Our target is a probable cold shock protein A from bacteria. The site is a face of strands rich in aromatic side chains, bordered by charged loops.

Here is the target sequence: MAQGIVKWFNSEKGFGFIEPEEGGADVIVHYTSIEGNGFRTLEENQRVEFDVVSGDRGLQARNVRLV

And here is our starting antibody Fv: VH: QVQLVQSGAEVKKPGSSVKVSCKASGGSFIFNVFGWVRQAPGQGLEWVGSVLPFFDQTNYARKFQGRVTITADKSSNIAYMELTSLRFEDTAVYYCARDFEVDPSSSSKRSAFAMAVWGQGTTVTVSS VL: QSALTQPPSASGSPGQSVTISCTGTYNDDGGIEYVSWYQQHAGKVPKLMIFEVSNRPSGVPDRFSGSKSGNTASLTVSGLQAEDEADYYCSSYKGQELIAVFGGGTKLTVL

The two are predicted to dock like this:
Amino acid sequence: MAQGIVKWFNSEKGFGFIEPEEGGADVIVHYTSIEGNGFRTLEENQRVEFDVVSGDRGLQARNVRLV
Amino acid sequence: QVQLVQSGAEVKKPGSSVKVSCKASGGSFIFNVFGWVRQAPGQGLEWVGSVLPFFDQTNYARKFQGRVTITADKSSNIAYMELTSLRFEDTAVYYCARDFEVDPSSSSKRSAFAMAVWGQGTTVTVSS
Amino acid sequence: QSALTQPPSASGSPGQSVTISCTGTYNDDGGIEYVSWYQQHAGKVPKLMIFEVSNRPSGVPDRFSGSKSGNTASLTVSGLQAEDEADYYCSSYKGQELIAVFGGGTKLTVL
């Protein structure tokens, strides 16, 4: 479980990036990985908690929620 | 500069399939939405479908559901559109188009999806 | 599916202003909010002229402007020039779903 700050999120494209609190590469977040119901979105500078999944394309966030 | 270069013209028989390629150069591939748009002779623009390569996320216009498959090959930076069970009315120019460039390190907020960059088009002719 | 309705034609004389409308049907609330406009000269590929209702890409003259009121988006071409004679398409999309739709197109004639 990691924490970070939403760097930006584009609700119309359905994805954005989180700057991890501990540094390192930005973590991409897809709207389907945001916890909750309805239109899933994030705002710049929101603090979030999330799981990190590593893959060949880079880091991706899962189970993203506000803290 | 981003460029989209499409495969050459195709002549096909009814009932066959066509796969059109769209090679992207000069930009990021995996973070940008690619759309496919066709235009039959003398007709308007018609959206076929879109792909966002990073997530393998696709969607298709309802009239093409079951006949179209849109894919993206990250290793070659090529998007593909395959249309099956071709009919005479599928005769059209098929365009690929791409959204504005997404820079993951930029703080700039980007606008909603728009087809900012267009390929040259691929003429597909369906005739017996 | 949502539909976008455009007049099939519009015309004006050089120097005049012409407005082309794009009306959403069935009140698709995602479509009209994020309308784009494309210009297509005969035999050429489409070119993005307006995005997000009213923004111009770099290189598009400021005599092309966009606006929205209710379920109707508008493209206005002021200071009409001969080279503005083309087909114009509005387009909308549902953001997270990657769905786009085009209007039927408007043939703009410069008299």

All structures and binding outcomes here are computed predictions, with no experiment behind them. H: and L: mark the binder's heavy and light chains, and residues without a prefix are the target's. Numbering runs sequentially along each chain.

## H:D103M

We build the H:D103M variant from the start, and its predicted binding is about the same. In CDR-H3, the aspartate only grazes Trp8, while methionine hydrogen-bonds to it through the backbone, and H:Val102 gains contact with Lys13. These additions bring no clear benefit, so we keep the starting design.

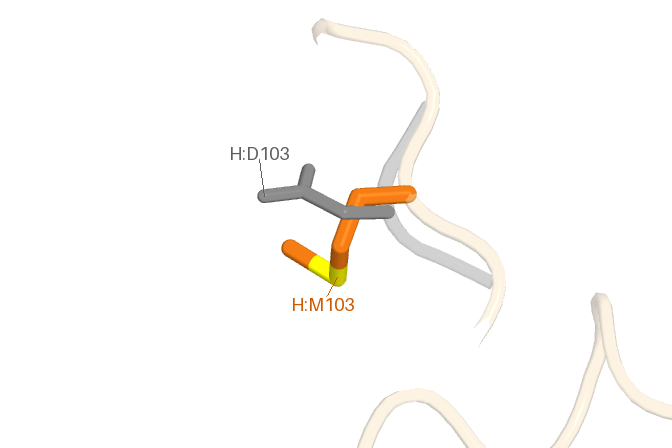
Here is H:D103M, with no target residue near enough to draw; close-ups show old side chains in gray, new ones in orange and target residues in blue. Here and below, any dashes link polar atoms that lie close in one sampled model; a bond that most other predictions lack is treated as absent in the text.

## H:F55G and L:Y34K

With H:F55G and L:Y34K, predicted binding deteriorates sharply. H:Phe55, in CDR-H2, nestles against Phe15, Ile28, His30 and Gln60, while L:Tyr34, in CDR-L1, rests on Glu12. The variant cannot be placed reliably on the target. Losing both rings probably costs packing, but we cannot divide the blame.

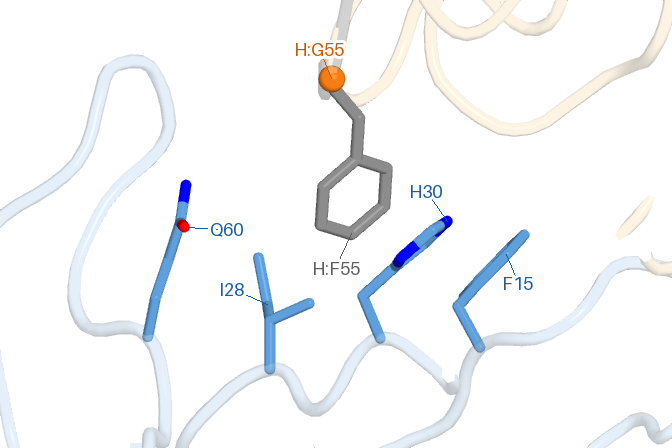
We see H:F55G beside Phe15, Ile28, His30 and Gln60.

## H:F55A

The predicted effect of H:F55A alone is negative. Again we get no trustworthy pose. A methyl group presumably cannot fill the space the ring occupies among Phe15, Ile28, His30 and Gln60.

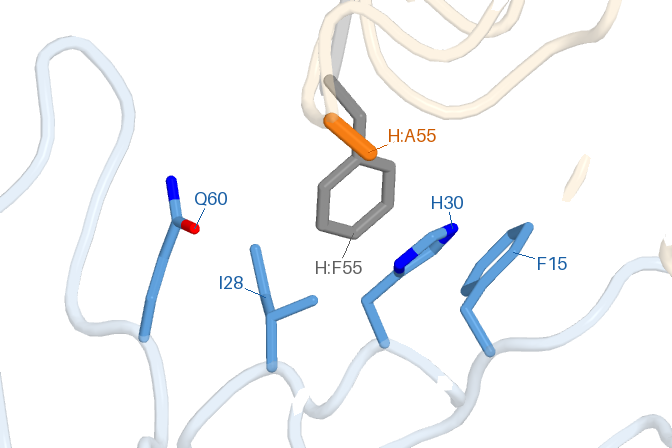
This is H:F55A with Phe15, Ile28, His30 and Gln60.

## H:F55L and H:P104G

The variant combining H:F55L and H:P104G is predicted to be the weaker binder, and its placement is uncertain. Leucine is hydrophobic but lacks a flat ring. Glycine removes the proline that lies against Phe17 and may loosen CDR-H3. Either change could be responsible.

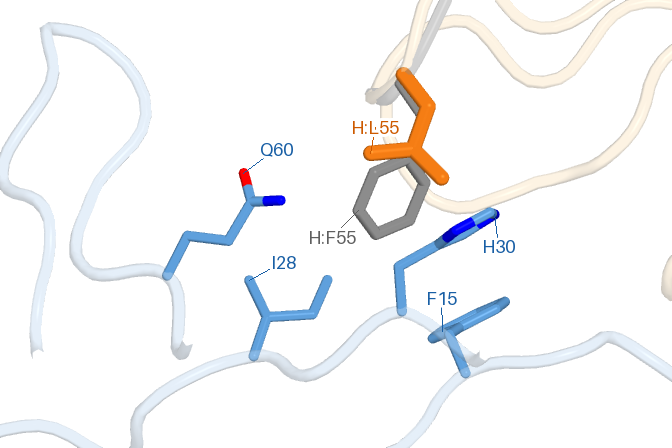
H:F55L is overlaid on the earlier pose, near Phe15, Ile28, His30 and Gln60.

## H:L52W and H:F55W

With H:L52W and H:F55W, both in CDR-H2, modelled binding declines. H:Trp52 touches Phe15, as leucine does. H:Trp55 keeps Ile28 and His30 and reaches Val29, but leaves Phe15 and Gln60. Although H:Ile30 now meets Arg57, the hydrogen bonds from H:Pro53 to Arg57 and H:Gln57 to His30 disappear. Perhaps the bulkier rings displace the loop. We stay with the start.

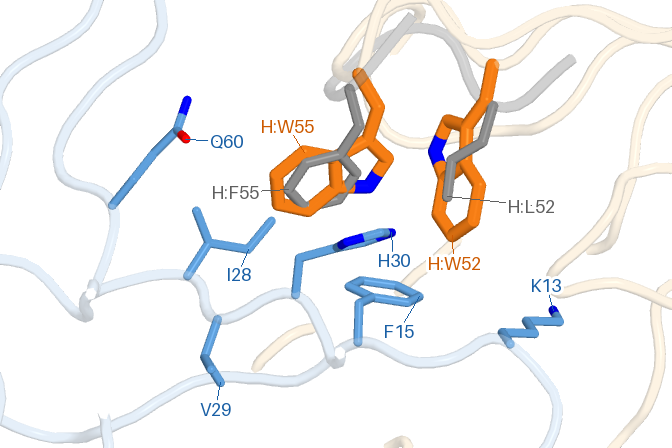
H:L52W and H:F55W appear with Lys13, Phe15, Ile28, Val29, His30 and Gln60.

## H:L52F

The effect of H:L52F on predicted binding is positive. Both side chains lean on Phe15, but a phenyl ring may suit that aromatic neighbor better. The backbone of H:Lys109 also gains a hydrogen bond to Asn10. This becomes the best design so far.

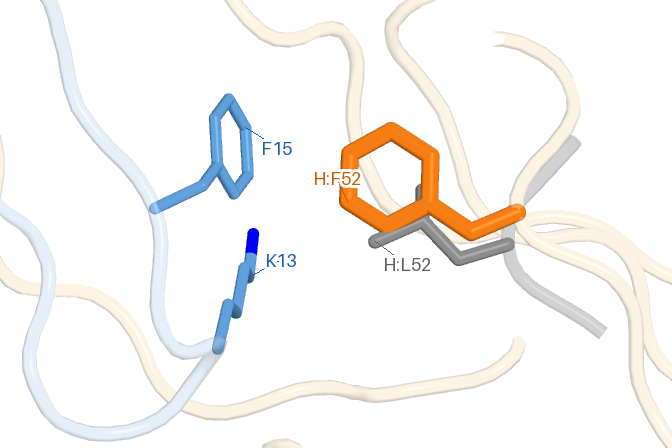
We see H:L52F beside Lys13 and Phe15.

## H:S111Y

Built on that design, the H:S111Y variant is predicted to bind more strongly, and we carry it forward. Serine and tyrosine make the same backbone hydrogen bond from CDR-H3 to Asn10, so that contact does not explain the gain. The ring may offer more surface to the target's loop.

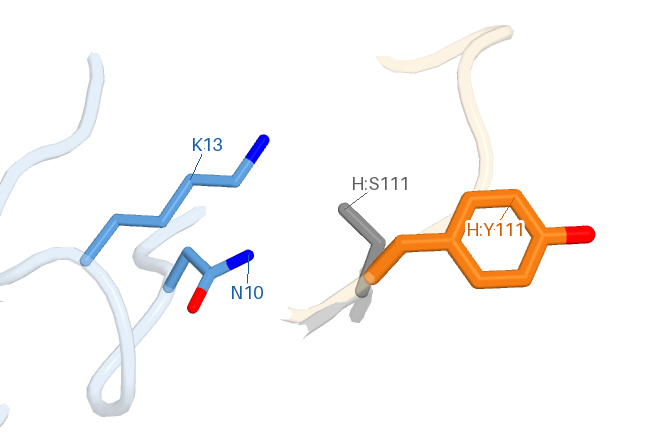
This is H:S111Y with Asn10 and Lys13.

## H:F52I and L:A100V

With H:F52I and L:A100V, predicted binding falls steeply. Isoleucine still meets Phe15, and neither residue at L:100, in CDR-L3, holds a lasting target contact. L:Gln96 loses its backbone hydrogen bond with Glu12 while gaining Phe39 and the Arg40 backbone, and L:Tyr93 picks up Glu12. The missing ring or a shifted light-chain loop could be the cause. We keep neither change.

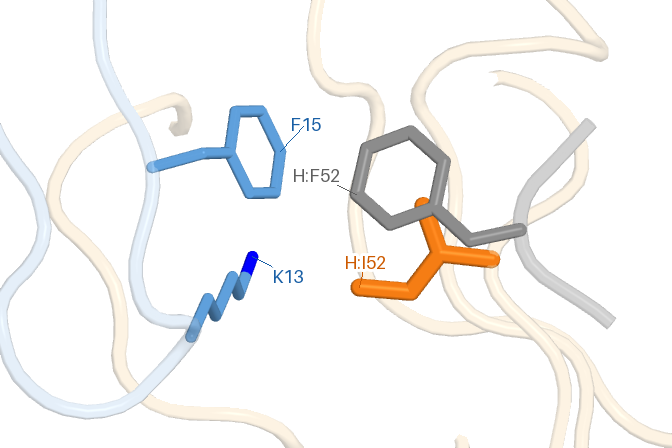
H:F52I appears beside Lys13 and Phe15.

## H:K109S and H:R110S

Together, H:K109S and H:R110S have a positive effect on computed binding. In CDR-H3, H:109 has no stable partner before or after. H:Arg110 merely brushes Asn10, whereas serine hydrogen-bonds to Lys13 through both backbone and side chain. H:Phe113 also settles against Lys13. Shedding positive charge may help the loop approach this lysine. Both changes stay.

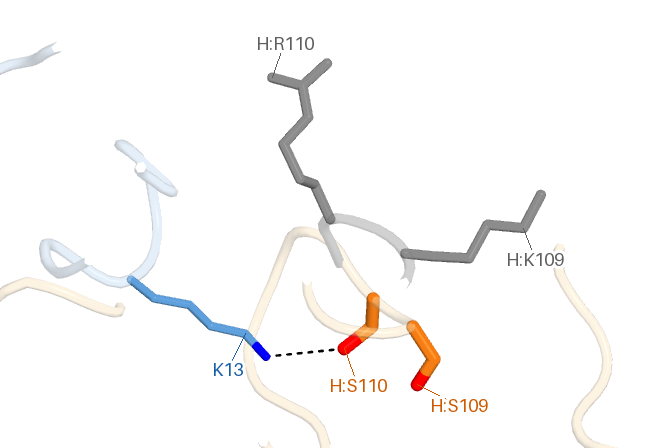
H:R110S and H:K109S are shown with Lys13, the old binder overlaid on the new pose.

## H:D56Y and H:D99E

The variant carrying H:D56Y and H:D99E is predicted to bind far more weakly than the best design so far. In CDR-H2, tyrosine trades a salt bridge with Arg57 for a hydrogen bond and packing. In CDR-H3, the longer glutamate preserves the salt bridge with Lys13. H:Phe54 loses its backbone bond to Arg57, and H:Phe113 leaves Lys13, suggesting a poorer fit around both basic residues.

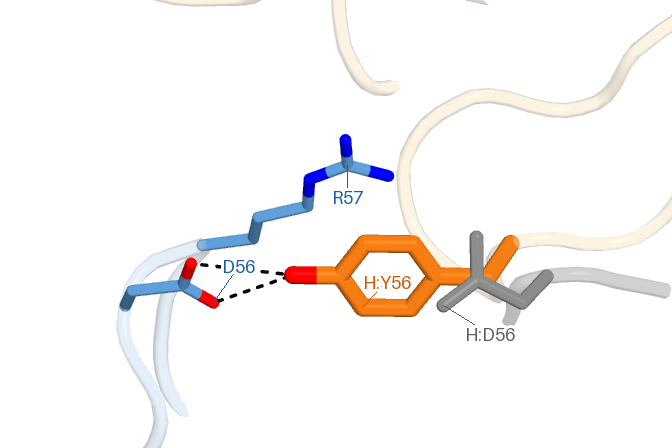
We see H:D56Y beside the target's Asp56 and Arg57.

## H:D99H and H:P104Y

With H:D99H and H:P104Y, expected binding deteriorates greatly, and no dependable pose emerges. Histidine lacks the negative charge that pairs with Lys13. Tyrosine may be too large where proline fits against Phe17 and bonds through its backbone to Trp8. We cannot separate these possibilities.

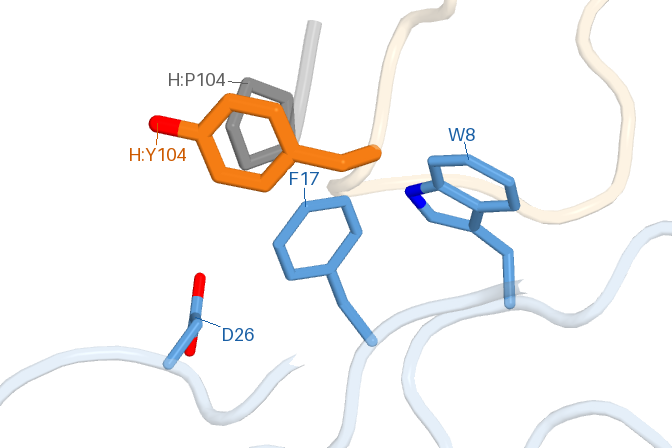
H:P104Y is overlaid on the earlier pose, near Trp8, Phe17 and Asp26.

## H:Q57N

The predicted effect of H:Q57N is negative. This CDR-H2 glutamine hydrogen-bonds to His30, which asparagine hardly reaches. The amide is the same but the side chain is one carbon shorter, so length seems to matter.

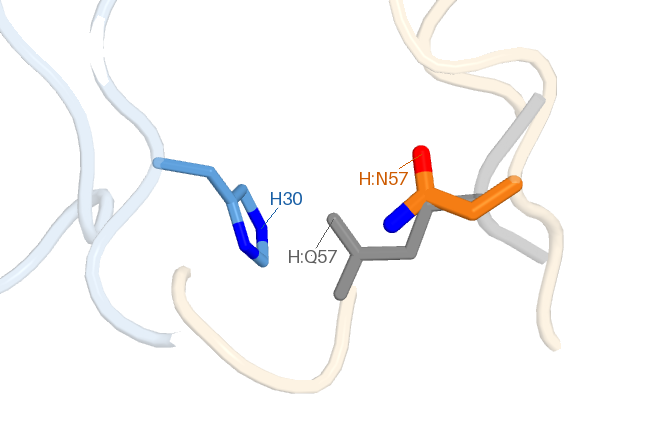
This is H:Q57N with His30.

## H:F55L and H:Y111L

The variant with H:F55L and H:Y111L is modelled as a much weaker binder. Of the phenylalanine's partners, H:Leu55 retains only His30. H:Leu111 keeps the backbone bond to Asn10, but loses the tyrosine's packing against Asn10 and Glu12 and its hydrogen bond to Ser11. H:Phe54 also leaves Gly58, and H:Phe113 leaves Lys13. Hydrophobicity alone apparently cannot replace this pair of rings.

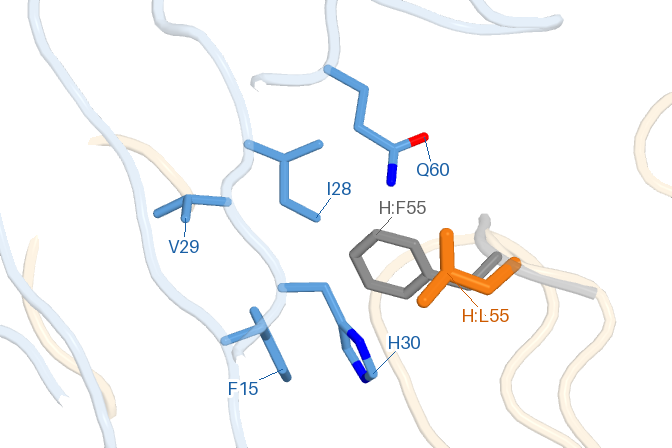
H:F55L appears among Phe15, Ile28, Val29, His30 and Gln60.

## H:I30Q and H:F113D

With H:I30Q and H:F113D, predicted binding drops sharply. H:Ile30, in CDR-H1, rests against Arg57, which glutamine only skims. Aspartate at H:113 replaces packing against Lys13 with a salt bridge, but sits near Glu12, where repulsion may offset the attraction. H:Phe54 loses Gly58 too. We discard both changes.

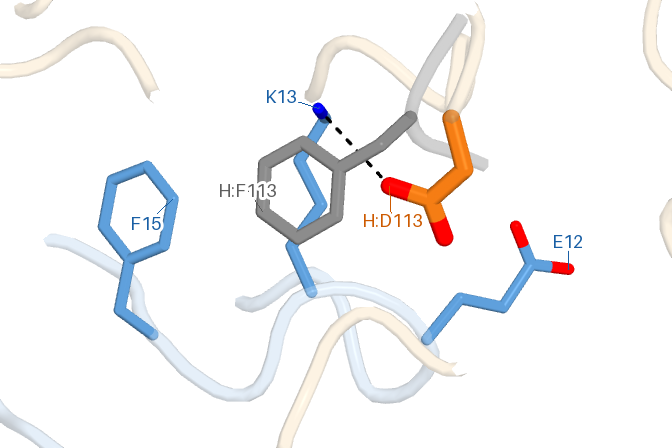
We see H:F113D beside Glu12, Lys13 and Phe15.

## L:K94H and L:Q96R

The joint effect of L:K94H and L:Q96R, in CDR-L3, is predicted to be positive. Neither residue at L:94 engages the target steadily. L:Arg96 preserves glutamine's contacts with Gly14, Tyr31 and the backbones of Ser11 and Glu12. It adds hydrogen bonds to the Ser11 side chain and Arg40 backbone, and lies against Phe39. Meanwhile H:Tyr111 bonds to the Glu12 backbone, and H:Phe113 leaves Lys13. Arginine's reach and hydrogen-bond donors plausibly help, though it is not tested alone. We keep both.

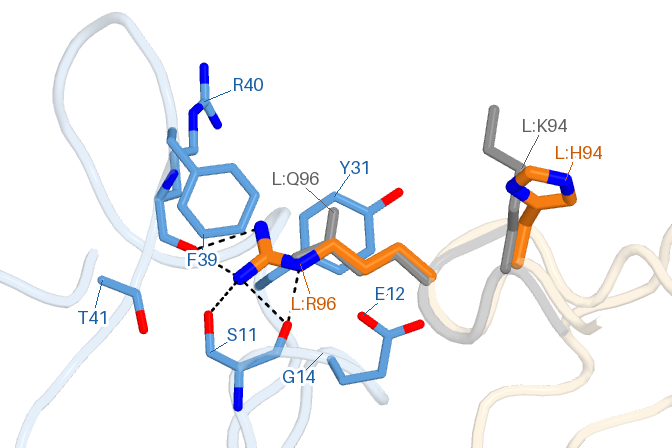
L:Q96R and L:K94H appear with Ser11, Glu12, Gly14, Tyr31, Phe39 and Arg40.

## H:D56R and H:S105D

The variant adding H:D56R and H:S105D is predicted to be neither clearly stronger nor weaker. Arginine gives up the salt bridge with Arg57 and packs against it despite their like charges. In CDR-H3, H:Ser105 only grazes Lys7 and Trp8, while aspartate forms a salt bridge with Lys7 but approaches Asp26. H:Ser107 loses Trp8, and H:Ser110 loses a hydrogen bond to Lys13. Gains and losses may cancel, and we adopt neither change.

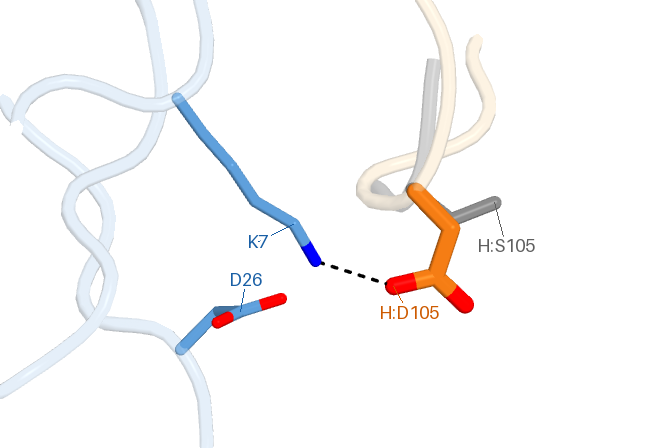
This is H:S105D with Lys7 and Asp26.

## What this target wants

Our overall best carries H:L52F, H:K109S, H:R110S, H:S111Y, L:K94H and L:Q96R. It is predicted to bind far better than the start, with a confidently modelled interface.

Here is its sequence: VH: QVQLVQSGAEVKKPGSSVKVSCKASGGSFIFNVFGWVRQAPGQGLEWVGSVFPFFDQTNYARKFQGRVTITADKSSNIAYMELTSLRFEDTAVYYCARDFEVDPSSSSSSYAFAMAVWGQGTTVTVSS VL: QSALTQPPSASGSPGQSVTISCTGTYNDDGGIEYVSWYQQHAGKVPKLMIFEVSNRPSGVPDRFSGSKSGNTASLTVSGLQAEDEADYYCSSYHGRELIAVFGGGTKLTVL

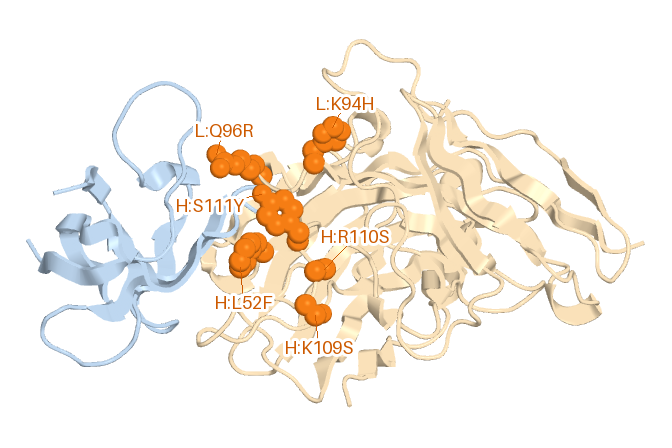
The whole complex shows the target in pale blue, the binder in pale orange and the changed side chains as orange spheres.

On the aromatic face, the predictions favor phenylalanines at H:52 and H:55, with H:Phe31, H:Phe54, H:Val102 and H:Pro104 completing the packing and H:Gln57 reaching His30. Along the stretch from Asn10 to Gly14, they favor tyrosine at H:111 and, on the evidence of paired changes, serines at H:109 and H:110 and arginine at L:96. Aspartates at H:99 and H:56 pair with Lys13 and Arg57, although H:56 can change without predicted cost alongside H:S105D.

The predictions argue against shrinking H:55 or shortening H:57. Less certainly, since these changes come in pairs, they disfavor twin tryptophans in CDR-H2, isoleucine at H:52, replacing H:Asp99 or H:Pro104, and placing an acid at H:113 beside Glu12.